Student: The target is a DUF1653 domain-containing protein from Marinospirillum: MTVNLNVTPPVDLPRGIYRHFKGAEYEVLRLAQHSETEEWLVVYRQCYSDGSWWVRPLSIFADTVEVAGEEVPRFEFQGAKPDKAMD

The starting minibinder is: PSALERAYAEFLRARGYTVSAEEVDGRRILSIYRDGRLVRRRDMTAKERLVRVNGVAFADTDPDGKTVALFFDDDGRLVVFTRSDDPNAQ

The predicted pose of the binder on its target:
């Protein structure tokens, strides 16, 4: 059995809640691989307002930014999201 | 055909592709055409195993340049998202 697509992402990015360096929170739902470019992407949803979802390259989602002379994560993991028990 | 294959084929047809499916060696293979030329083939059996077992979505680009992502949620329902880049990326 041969796995030709190499579906192991370059970074282990857990699902759950992340804080963007500007303060807003987002839920990472899945990693994705683009069918044409094979680029790894993050599928995530904002935790505010209408709960819109977004897609961004994994390399950028997981990088760092400079804030007041300090390098901080662009998105910092906060913890796993609770399950759907409130349903 | 699986719900994943149907959703992906529908997305491709909306983008102006022609899609045919066949079974080859026990696998569902999608052949994707544009203007009569084969441009892509996808092993949908492999993609479904990936999405269900590894928890990874697969993504593609719609005709408006937006990324679509397809995956199964924790309840086993197929989710299809289409969106552009994060407005906070700037």
């Amino acid at each position: 059995m041969t796995v030709n697509l190499n579906v192991t992402p370059p970074v282990d990015l857990p699902r759950g809640i992340y804080r963007h360096f500007k303060g807003a929170e987002y839920e990472v739902l899945r990693l994705a691989q683009h069918s044409e470019t094979e680029e790894w992407l993050v599928v995530y949803r904002q935790c505010y307002s209408d709960g819109s979802w977004w897609v961004r390259p994994l390399s950028i989602f997981a990088d760092t930014v400079e804030v007041a002379g300090e390098e901080v994560p662009r998105f910092e993991f906060q913890g796993a999201k609770p399950d759907k028990a409130m349903d | 055909p699986s719900a994943l294959e149907r959703a992906y084929a529908e997305f491709l047809r909306a983008r102006g592709y022609t899609v045919s499916a066949e079974e080859v060696d026990g696998r569902r293979i999608l052949s994707i055409y544009r203007d009569g030329r084969l441009v892509r083939r996808r092993d949908m059996t492999a993609k479904e195993r990936l999405v269900r077992v590894n928890g990874v979505a697969f993504a593609d680009t719609d005709p408006d340049g937006k990324t679509v992502a397809l995956f199964f949620d924790d309840d086993g329902r197929l989710v299809v998202f289409t969106r552009s880049d994060d407005p906070n990326a700037q």

Where do they meet?

Tutor: Binder A57 and A59 pair with the target's backbone along L31 to S35, while other binder residues cover target V43, W53, W54 and V55. All structures and outcomes here are computed, with no experimental confirmation.

Student: Binder D60 hydrogen-bonds to target S35, near the like-charged E36. If D60→G were the only change, would predicted binding stay the same?

Tutor: No, it would decrease, and the model finds no convincing placement. Glycine may loosen the strand as well as removing that bond.

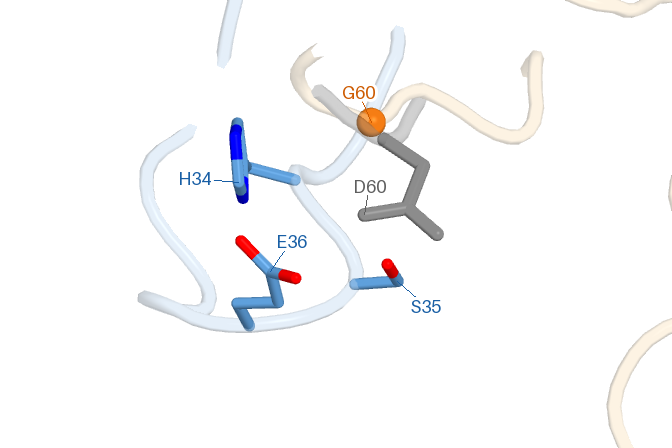
D60→G near target H34, S35 and E36, with the old side chain gray, the new orange and target residues blue. Only one of the repeated predictions is pictured each time, with dashes for its possible hydrogen bonds; some don't hold up in repeat predictions, and the text doesn't count them.

Student: Binder D74 forms salt bridges with target R15 and R30, F81 touches W53, and R83 contacts W53 and W54. Do D74→L, F81→N and R83→Y together send predicted binding up, down or flat?

Tutor: Down, with no reliable pose. Lost salt bridges or aromatic packing could be responsible, but the mutations cannot be separated.

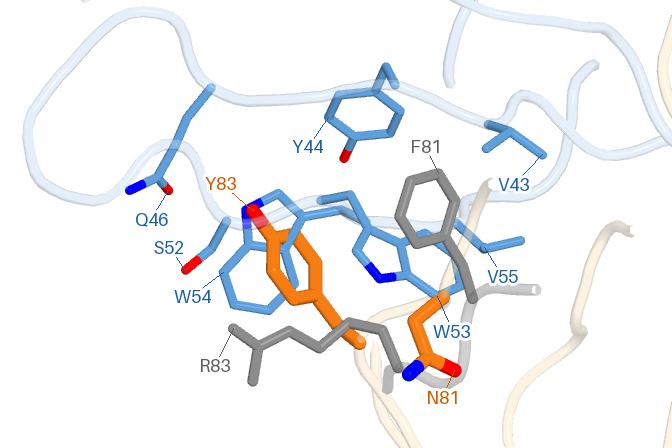
R83→Y and F81→N, overlaid on the earlier pose, near target W53 and W54.

Student: Binder D86 hydrogen-bonds to target Y44 and rests against Y44 and W54. Is D86→N predicted to strengthen or weaken binding?

Tutor: To strengthen it, so this becomes the working design. N86 keeps the packing and bonds to target Q46 instead. Binder D85 gains a salt bridge with target R56, and binder A89 reaches target Y26 and F75. A neutral amide probably suits these aromatic surroundings better than a charge.

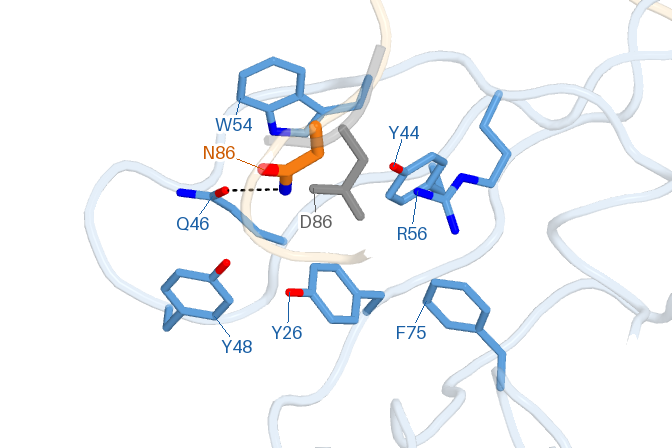
D86→N among target Y44, Q46 and W54.

Student: Binder K47 grazes target S35, D73 grazes R30, and Q90 has a backbone hydrogen bond with R74. With K47→F, D73→E and Q90→M, is modelled binding tighter or looser?

Tutor: Much looser, and the placement is uncertain. These sparse contacts do not explain the loss.

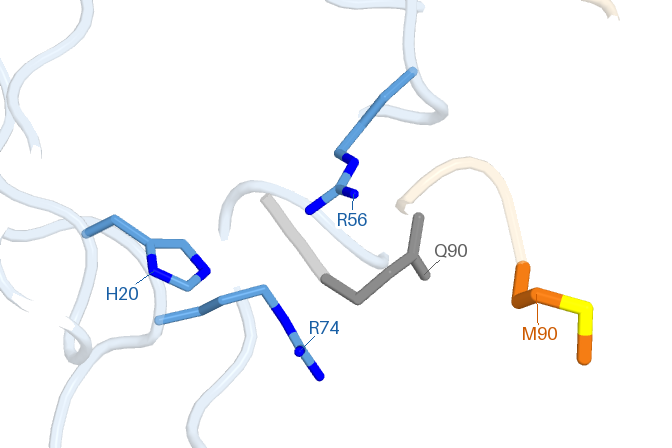
Q90→M, overlaid on the earlier pose, near target H20, R56 and R74.

Student: Binder F58 lies against target S35, R83 contacts W53 and W54, and A89 touches H20, Y26, R56 and F75. Is predicted binding preserved, improved or reduced following F58→R, R83→F and A89→I?

Tutor: Greatly reduced, without a dependable pose. Isoleucine might crowd alanine's niche, though either other mutation could be responsible.

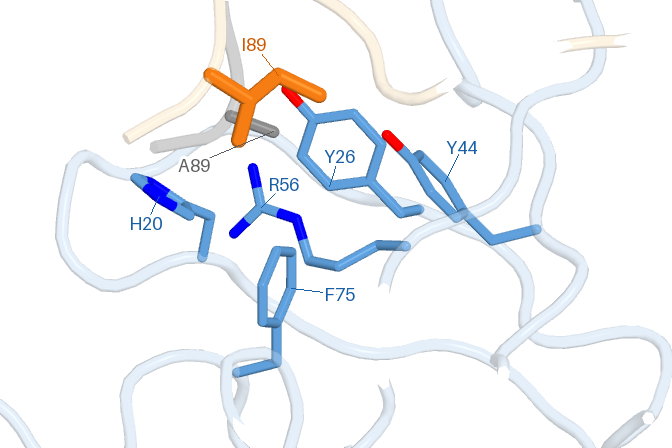
A89→I near target H20, Y26, R56 and F75.

Student: Binder K47 skims target S35, A57 pairs with L31 and Q33 and touches A32, and F81 covers V43, W53 and W54. Would K47→N, A57→D and F81→W leave predicted binding the same?

Tutor: No, it would fall sharply, with no clear docking. A charge beside target A32 or extra bulk at binder position 81 could hurt, but neither is isolated.

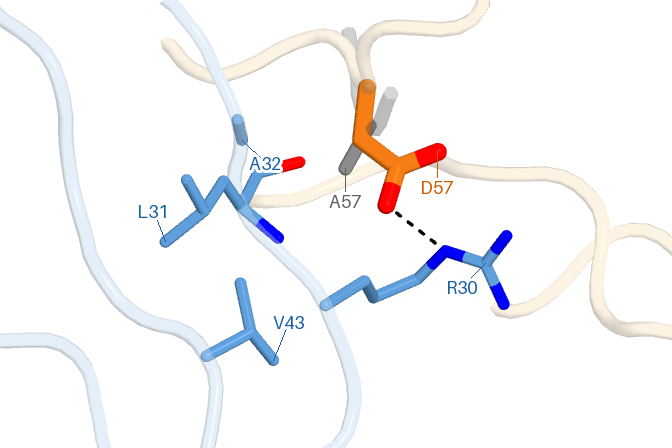
A57→D beside target R30, L31 and A32.

Student: Binder D60 still hydrogen-bonds to target S35. For D60→E, is the prediction up, down or flat?

Tutor: Far down, and no pose is trustworthy. Glutamate keeps the charge, so its extra length may fit poorly in this arrangement.

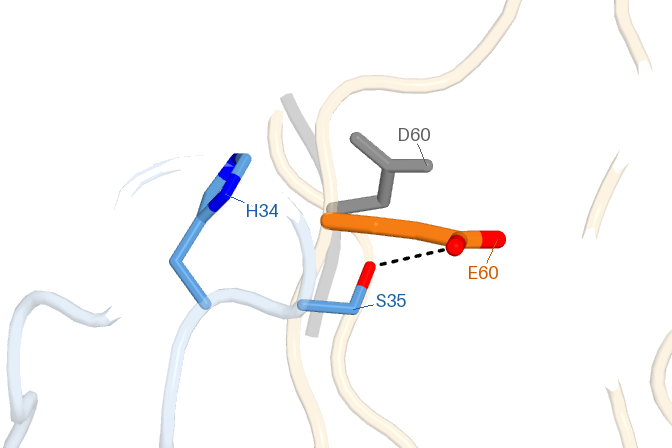
D60→E beside target H34 and S35.

Student: Binder V80 has no consistent target contact. Is V80→G expected to strengthen or weaken binding?

Tutor: To weaken it greatly, leaving the placement unresolved. Contacts offer no explanation, although glycine may destabilize the strand in this background.

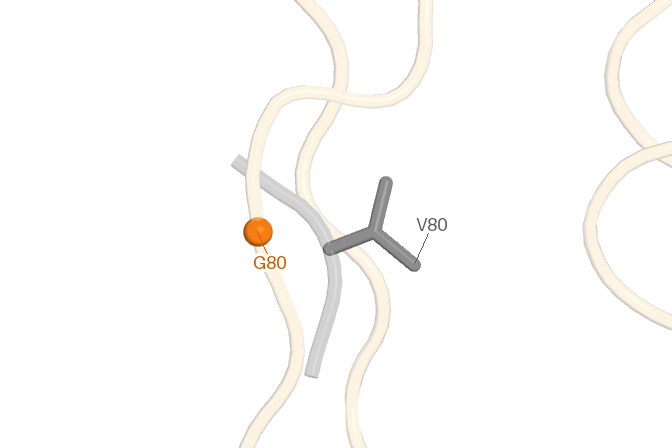
V80→G, with no target residue close enough to draw.

Student: Binder A69 only brushes target V43. Is A69→V predicted to bind more tightly or more loosely?

Tutor: More tightly, and it joins N86 in the working design. V69 meets both target V43 and V55, probably filling a hydrophobic gap. Binder A89 loses its contacts with target H20 and Y26, yet the balance is favorable.

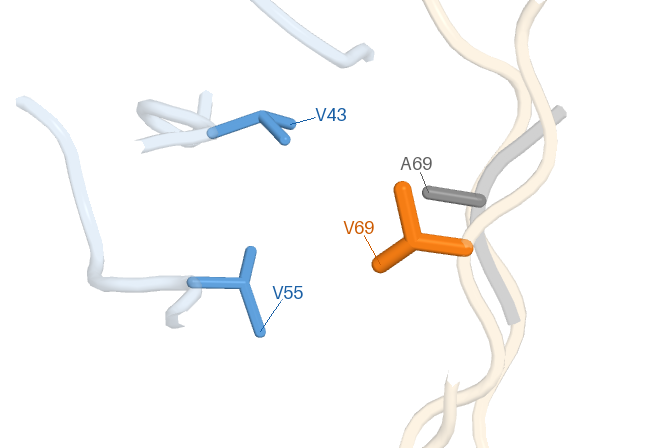
A69→V facing target V43 and V55.

Student: Binder F81 now covers target V43, W53, W54 and V55. Does F81→M preserve, improve or reduce predicted binding?

Tutor: It reduces it greatly. M81 keeps target W53 and picks up L29, but loses the other three. A flexible chain seems a poor substitute for the broad ring.

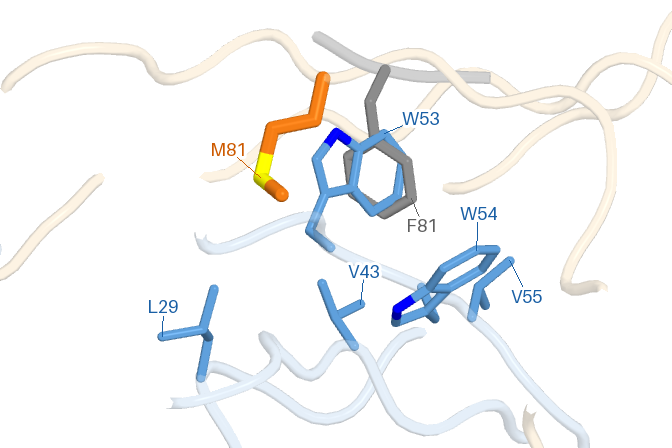
F81→M near target L29, V43 and W53 to V55.

Student: Binder V56 nestles against target A32 and W40. With V56→D alone, would predicted binding hold steady?

Tutor: No, it would drop steeply, with no credible pose. Burying a carboxylate against nonpolar groups is probably costly.

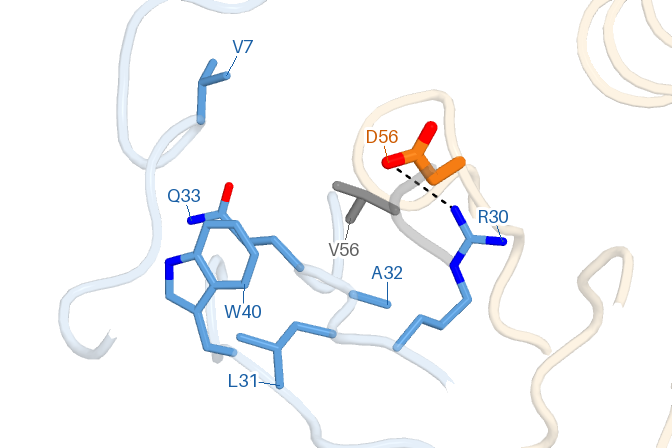
V56→D near target A32 and W40.

Student: Binder V69 contacts target V43 and V55, D74 pairs with R15 and R30, and A89 grazes W54. Do V69→A, D74→F and A89→G move predicted binding up, down or nowhere?

Tutor: Far down, with no settled placement. This undoes the helpful valine and removes the salt bridging side chain, but each mutation's share is unknown.

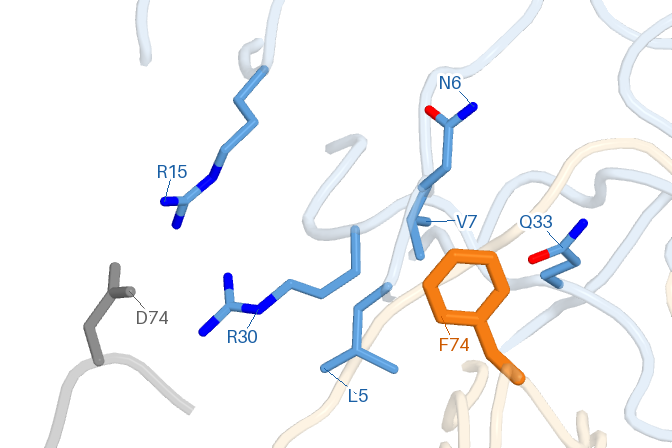
D74→F, overlaid on the earlier pose, near target R15 and R30.

Student: Binder D60 bonds to target S35 near E36, T67 touches V55, and V80 has no regular contact. Are D60→E, T67→I and V80→G together predicted to strengthen or weaken binding?

Tutor: To strengthen it, so all three enter the working design. The pose shifts. I67 contacts target L41, V55 and P57, E60 loses the S35 bond, and G80 still has no steady partner. Binder K47 gains a hydrogen bond to target S35 and a salt bridge with E36, while binder V56 leaves target A32.

Wider hydrophobic packing by I67 is a plausible cause, but it is never tested alone. D60→E and V80→G each hurt an earlier working design, so context apparently matters.

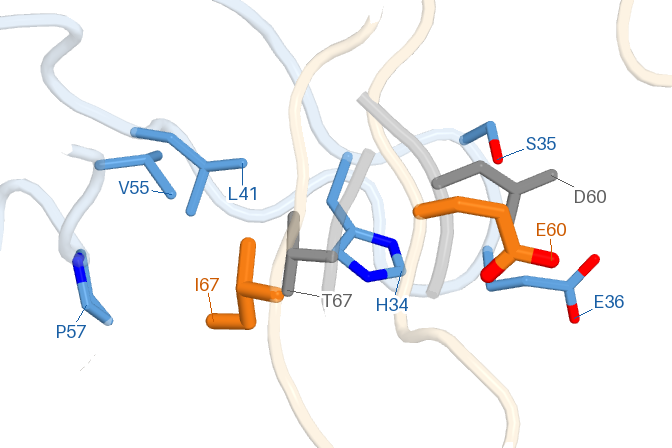
T67→I and D60→E with target L41, V55, P57, S35 and E36.

Student: Binder R83 now forms a salt bridge with target D50, pairs backbones with W53 and V55, and leans on W54. Does R83→H make modelled binding tighter or looser?

Tutor: Much looser. H83 retains the backbone bonds and packing but loses the salt bridge, suggesting that arginine's reach and charge matter.

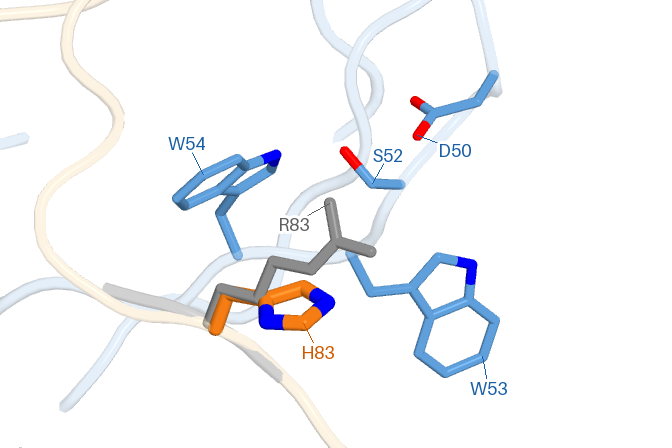
R83→H near target D50, W53 and W54.

Student: In this pose, binder F81 has no lasting target contact. Is predicted binding preserved, improved or reduced following F81→V?

Tutor: Greatly reduced. V81 has no lasting contact either, but binder R42, K47 and N54 lose packing against target E36, S35 and A32, respectively. The ring may support the binder's own shape, which could also help explain methionine's result.

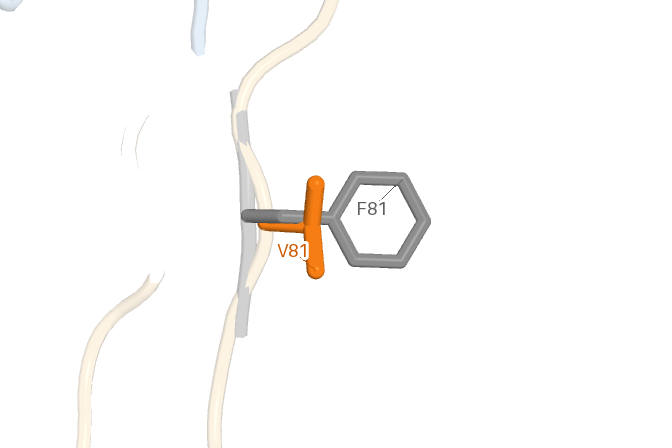
F81→V, with no target residue near enough to show.

Student: Binder Q90 has a backbone hydrogen bond with target R74. If Q90→W were the only difference, would predicted binding remain the same?

Tutor: No, it would decrease greatly. W90 trades that bond for one with target H20 and lies against target R56 and I60. The bulky ring may displace the tail, though the contacts do not clearly explain so large a loss.

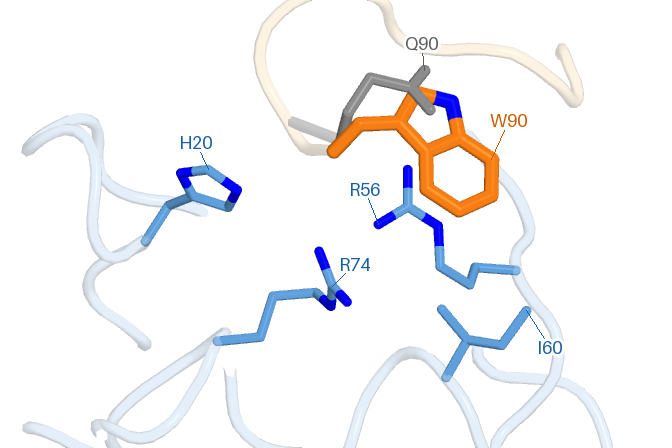
Q90→W near target H20, R56, I60 and R74.

Student: Which design is best overall?

Tutor: The one carrying D60→E, T67→I, A69→V, V80→G and D86→N. Its modelled interface is confident, and it is predicted to bind far better than the start: PSALERAYAEFLRARGYTVSAEEVDGRRILSIYRDGRLVRRRDMTAKERLVRVNGVAFAETDPDGKIVVLFFDDDGRLVGFTRSDNPNAQ

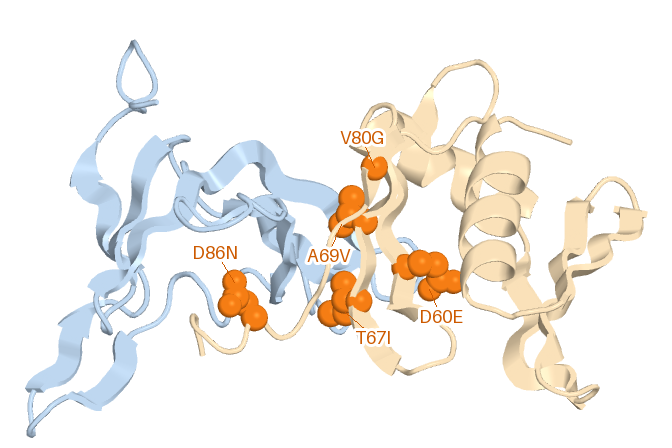
The final complex, with the target pale blue, the binder pale orange and side chains that differ from the start as orange spheres.

Student: What does this target want from a binder?

Tutor: The predictions favor hydrophobic side chains over target L41, V43, V55 and P57, supplied by binder I67, V69 and F71. They favor a neutral amide at binder position 86, beside target Q46 and W54, and arginine at 83, reaching target D50. Along the target's H34 to E36 edge, binder A59 and T61 provide hydrogen bonds, while binder R42 and K47 supply positive charge.

They argue against replacing binder F81 with methionine or valine, putting tryptophan at 90 and, at least in the earlier pose, placing aspartate at 56. Changes at binder positions 60 and 80 are disfavored singly and tolerated only in the combination with I67.